Researcher: The target is an eCIS core domain-containing protein from Chitinophagaceae: MEKIKVRIHEKSLLALLAAKRLKVPAVAMVIGDTIHLHGVSKEIFLADAAWVRHEVCHVRQYRQWGLWAFLYHYFREYLRNGYVNNSFEVAARAAESDPAMLEGVEIH

The starting binder is a nanobody: EVQLVESGGGLVQPGRSLTLSCAASGFTFSKYIMGWYRQAPGKQRELVAAIYKKATDYADSVKGRFTISRDNAKNSIYLQMNSLRPEDTALYYCAAWHYSELEVYWGQGTQVTVSS

Computed backbone of the complex, before any changes:
Amino acid sequence: MEKIKVRIHEKSLLALLAAKRLKVPAVAMVIGDTIHLHGVSKEIFLADAAWVRHEVCHVRQYRQWGLWAFLYHYFREYLRNGYVNNSFEVAARAAESDPAMLEGVEIH
Amino acid sequence: EVQLVESGGGLVQPGRSLTLSCAASGFTFSKYIMGWYRQAPGKQRELVAAIYKKATDYADSVKGRFTISRDNAKNSIYLQMNSLRPEDTALYYCAAWHYSELEVYWGQGTQVTVSS
Repeated sequence: MEKIKVRIHEKSLLALLAAKRLKVPAVAMVIGDTIHLHGVSKEIFLADAAWVRHEVCHVRQYRQWGLWAFLYHYFREYLRNGYVNNSFEVAARAAESDPAMLEGVEIH
Repeated sequence: EVQLVESGGGLVQPGRSLTLSCAASGFTFSKYIMGWYRQAPGKQRELVAAIYKKATDYADSVKGRFTISRDNAKNSIYLQMNSLRPEDTALYYCAAWHYSELEVYWGQGTQVTVSS
């Protein structure tokens, strides 16, 4: 049985830049199979199961669409519908309460 | 209305201890990541310690000397600061945030001054 391998990158420069642009102290940002963290440790992130499911949903979206197609469609949705109503973010918020989201997932 | 009220700051000699407290109201306390941040004159605000449930994180400069704790029944967090050094001198802020919100709640800060 093949597992989805997800990586966590602590103290990520990309996440730092995102946090500064959004003016927040901490952020998690998914690129491909990697969850980039700034301002929050892996241990604190993993303690919030809903947050983990949210970000793993994005990993699954990258796997479904491919890197560049997902980025294109994500930002197109963002421009048309804003962040809250972006269909990929709507799906990720729904994933927060879905215990099956982490089935077959290995977090490194 | 969200309120974060810090207390416990003061002037202390190097090597001594202080305990900071932060009382929170106006939000579901147990849902939020809580933290202590500090800002020294001319420097950027930096994370000192954070806590969510039983998970904690500390800045490298304070590991082994500072301990964050959380009491959900009292809607409060605490920072035990031992072996204080002059470089710990700063305005210490309590903060609360959650990944789903773009807004961070900040207290007004409590001054800690470590001087001979």

Where do they meet?

Modeller: Numbering sequentially along each chain, not by an antibody scheme, binder I33 in CDR1 and Y52 and A55 in CDR2 cover the target's helical I44 and A47 and nearby D48. CDR3 stretches from target loop residues P25 and A26 to W51, H54 and E96 on helices. Every structure and binding effect here is computed, not measured.

Researcher: What comes of Y to Q at position 52 with Y to I at 99?

Modeller: Predicted binding is weaker. Binder Q52 hydrogen-bonds to target D48 but leaves A47. I99 reaches target A26 and V27, giving up H54 and a hydrogen bond to E96. Either replacement could be responsible.

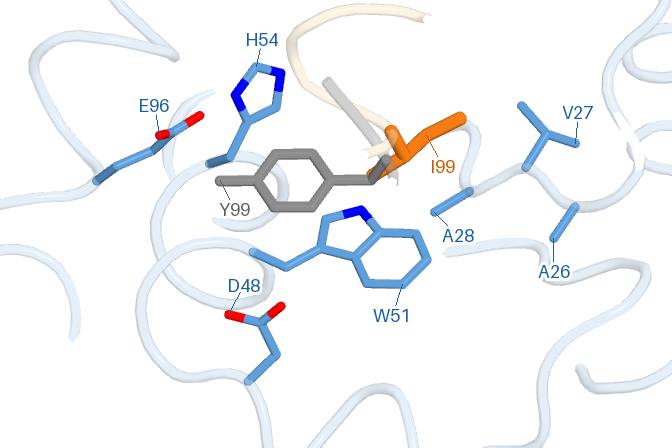
Y to I at 99 near target A26, V27 and W51, with the old side chain gray, the new orange and target residues blue. Throughout, dashed lines are the polar contacts of just the one model drawn; the text follows the consensus of the predictions, so the two can differ.

Researcher: And W to F at position 97 with E to D at 101?

Modeller: Predicted binding is essentially unchanged, so the start remains the running best. The smaller ring keeps target A26 and W51 but loses P25 and V40. Neither acid at 101 makes a lasting contact.

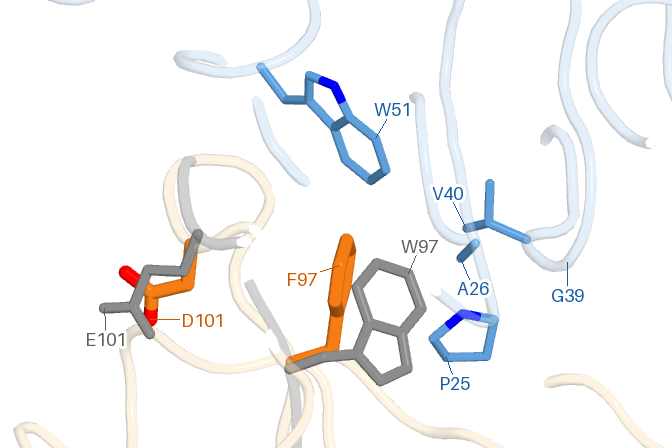
W to F at 97 and E to D at 101, with target P25, A26 and W51.

Researcher: What about I to F at position 51 with V to L at 104?

Modeller: Predicted binding is much weaker. Binder I51 grazes target I44 and V104 rests on target P25, but the bulkier pair yields no reliable placement, leaving no new contacts to interpret.

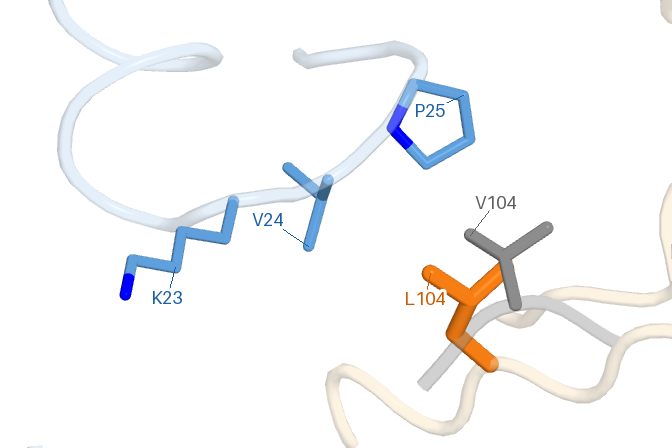
V to L at 104, with target V24 and P25.

Researcher: I to T at position 33 with W to L at 97?

Modeller: This pair gives stronger predicted binding and becomes the running best. Both smaller side chains leave target W51, T33 just brushing target I44 and L97 target P25. The binder shifts, bringing its Y52 onto I44 and its Y99 from E96 to A26 and V40. Less bulk may allow better seating.

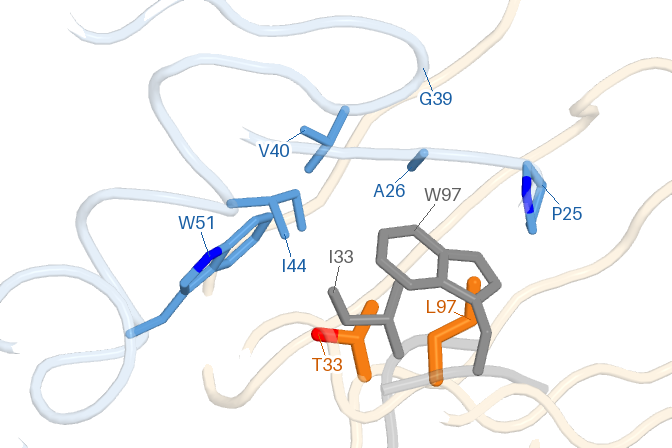
W to L at 97 and I to T at 33, with target P25, I44 and W51.

Researcher: How does L to Y at position 102 fare?

Modeller: Predicted binding weakens. Leucine lies against target L22, V24 and Y83; tyrosine keeps those and adds V27. This greasy patch may suit an aliphatic side chain better than a large, polar-tipped ring.

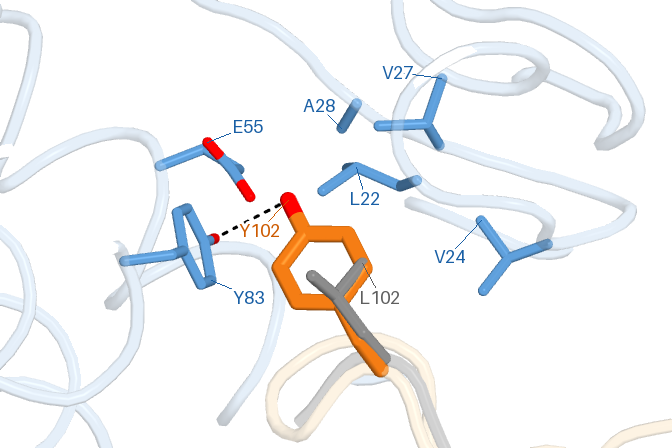
L to Y at 102 among target L22, V24, V27 and Y83.

Researcher: K to G at position 54 with V to A at 104?

Modeller: Much weaker binding is predicted. Neither residue at 54 holds the target, and alanine, like valine, meets target P25, so the contacts don't explain it. Glycine might loosen CDR2, or alanine bury less surface.

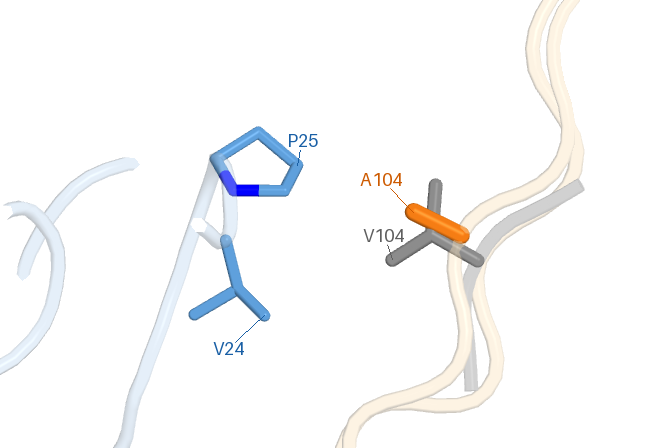
V to A at 104 beside target V24 and P25.

Researcher: Y to H at position 99 with L to Y at 102?

Modeller: Predicted binding comes out weaker. Histidine retains target W51 but loses A26 and V40. Tyrosine hydrogen-bonds to the target's A28 backbone while leaving L22 and Y83. That bond may not repay the lost nonpolar packing.

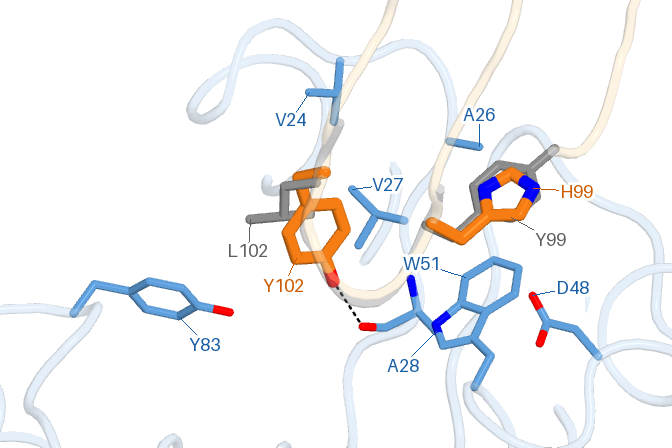
L to Y at 102 and Y to H at 99, with target A28, W51 and Y83.

Researcher: What does T to I at position 33 do?

Modeller: It makes predicted binding weaker. Isoleucine regains target I44 and W51, while binder Y99 returns from target A26 and V40 toward E96. This isolates a benefit of threonine, perhaps that it permits the shifted seating.

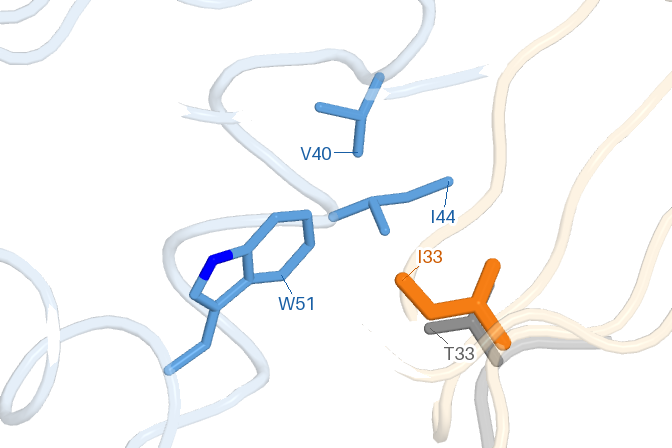
T to I at 33 near target V40, I44 and W51.

Researcher: Y to K at position 52 with Y to V at 99?

Modeller: Predicted binding is stronger, and both join the running best. Lysine gives up target A47 but keeps I44 and forms a salt bridge with D48. Valine trades target V40 for V27, retaining A26 and W51. Binder E101 also gains a salt bridge to target R93. The credit cannot be divided.

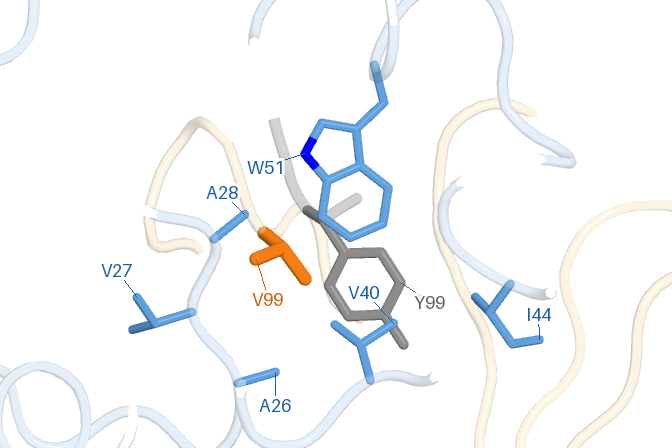
Y to V at 99 among target A26, V27, V40 and W51.

Researcher: K to N at position 53 with V to Y at 99?

Modeller: This round's predicted binding is weaker. Asparagine turns a glancing contact with target A47 into a hydrogen bond to its backbone, and tyrosine swaps target V27 for V40. The cost may lie elsewhere: binder K52 loses its salt bridge, and binder S100 its backbone hydrogen bond to target Y83.

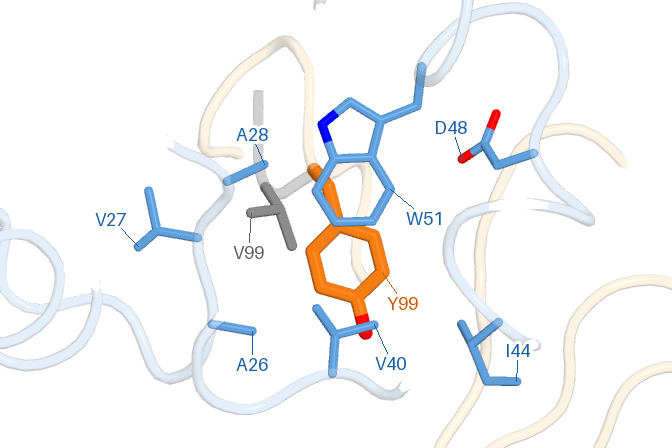
V to Y at 99 near target V27, V40 and W51.

Researcher: And K to F at position 52?

Modeller: Stronger predicted binding makes this the running best. Phenylalanine forfeits the salt bridge but covers target A47 as well as I44 and D48. Covering this largely nonpolar helix surface appears to be worth more than pairing charges.

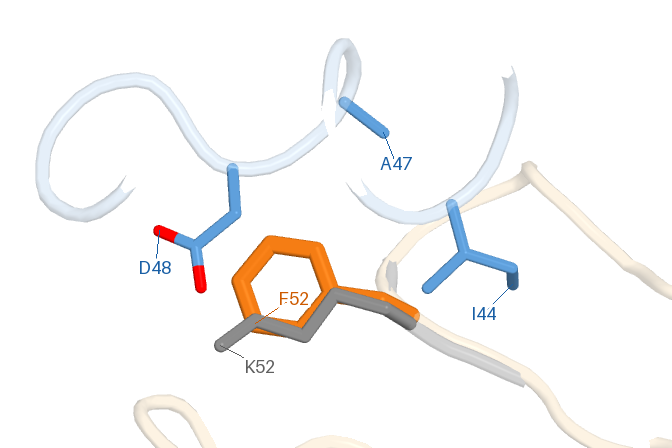
K to F at 52 beside target I44, A47 and D48.

Researcher: F to Y at position 52 with L to F at 97?

Modeller: Predicted binding is far weaker. Tyrosine keeps the same neighbours, while binder 97 moves from target P25 to A26. Binder V99 loses target V27, and E101 its bridge to target R93. The added bulk may displace CDR3, though the new hydroxyl could also cost something.

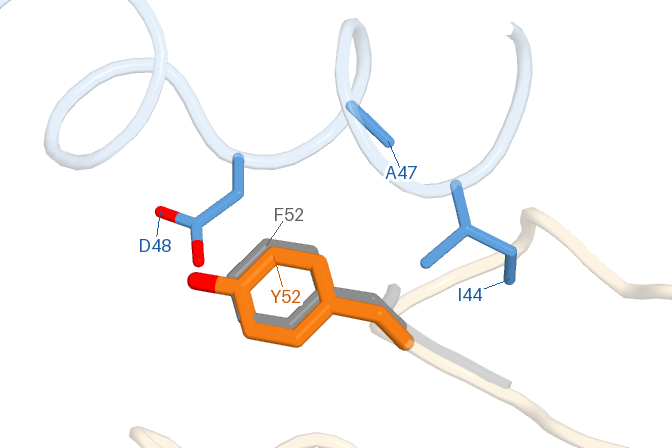
F to Y at 52 beside target I44, A47 and D48.

Researcher: V to H at position 99 with E to D at 101?

Modeller: The prediction is weaker binding. Polar histidine drops target A26 and V27, keeping only W51. Aspartate merely skims target Y83 and, being a carbon shorter than glutamate, may not reach R93.

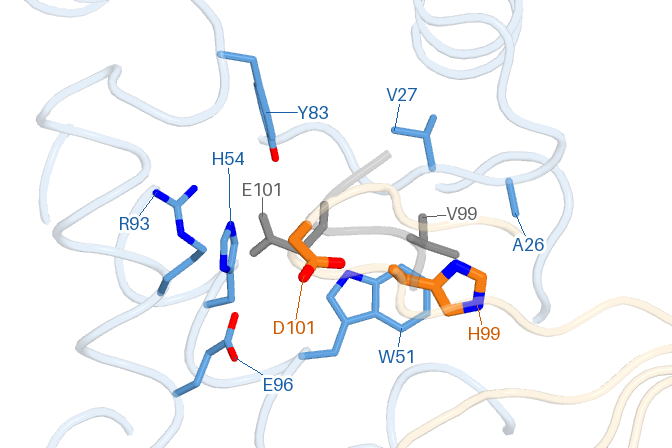
V to H at 99 and E to D at 101, with target W51, Y83 and R93.

Researcher: What follows from A to Y at position 55?

Modeller: Weaker predicted binding. Alanine sits against target I44, whereas tyrosine lies on E43 and A47, and binder F52 loses I44 too. The ring seems too large for that spot.

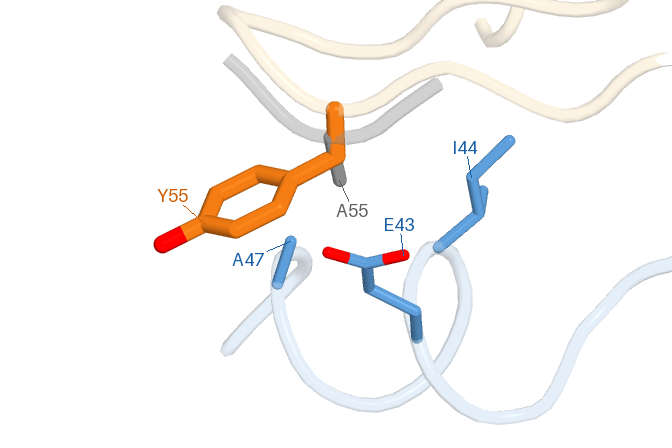
A to Y at 55 near target E43, I44 and A47.

Researcher: A to M at position 55 with V to F at 99?

Modeller: Together they make predicted binding much weaker. Methionine keeps target I44 and adds E43 and A47. Phenylalanine loses target V27, and binder S100's backbone bond to target Y83 disappears. Crowding at either position is plausible.

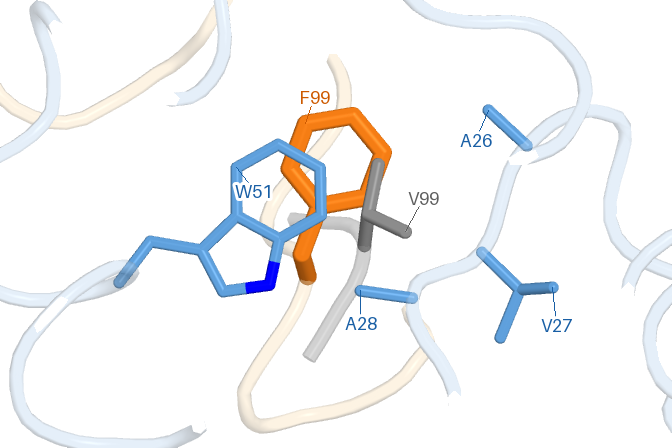
V to F at 99 near target A26, V27 and W51.

Researcher: A to I at position 55 with E to D at 101?

Modeller: Predicted binding is far weaker here. Isoleucine spreads from target I44 onto E43 and A47. Aspartate loses the bridge to target R93 yet stays near E96, possibly leaving repulsion uncompensated.

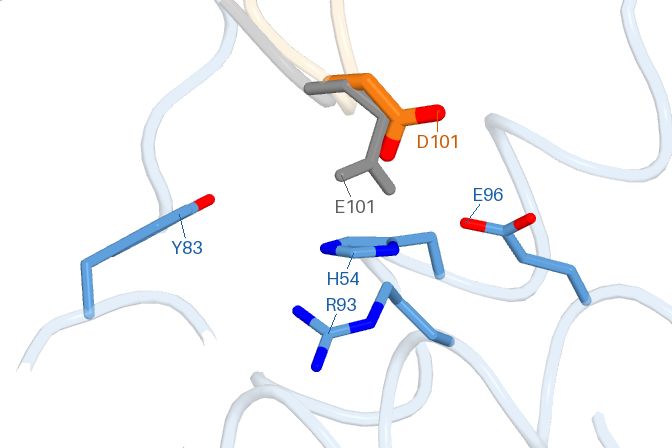
E to D at 101 near target R93 and E96.

Researcher: Which design is best overall?

Modeller: The one carrying T33, F52, L97 and V99. Its predicted binding is much stronger than the start's, with a confidently modelled interface: EVQLVESGGGLVQPGRSLTLSCAASGFTFSKYTMGWYRQAPGKQRELVAAIFKKATDYADSVKGRFTISRDNAKNSIYLQMNSLRPEDTALYYCAALHVSELEVYWGQGTQVTVSS

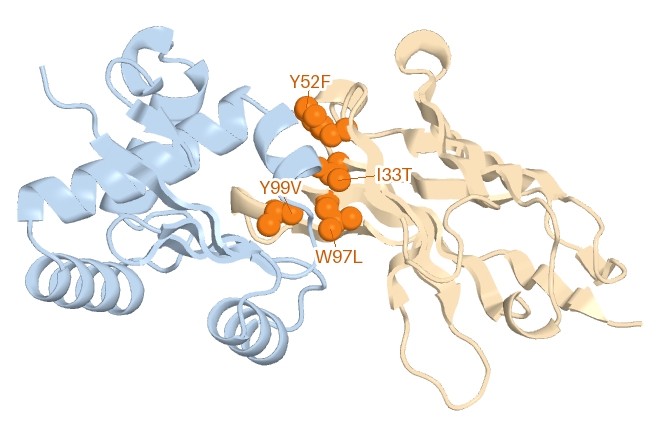
The whole final complex, target pale blue and binder pale orange, with side chains differing from the start as orange spheres.

Researcher: What does this target want from a binder?

Modeller: The predictions favor phenylalanine at binder 52 over target I44, A47 and D48, with small neighbours at 55 and 33. In CDR3 they favor compact aliphatic side chains: V99 against target A26, V27 and W51, L102 against target L22 and Y83, and L97 and V104 around target P25, alongside framework Y37 and W106. Binder E101 reaches target R93, and the backbone of binder S100 bonds to target Y83. The preferences at 97, 99, 101 and 104 are less certain, resting on paired replacements.

They disfavor bulk at 55, isoleucine at 33, tyrosine at 102 and, more tentatively, rings at 99 or a shorter acid at 101 once the salt bridge forms. Touching more of the target does not by itself make predicted binding stronger.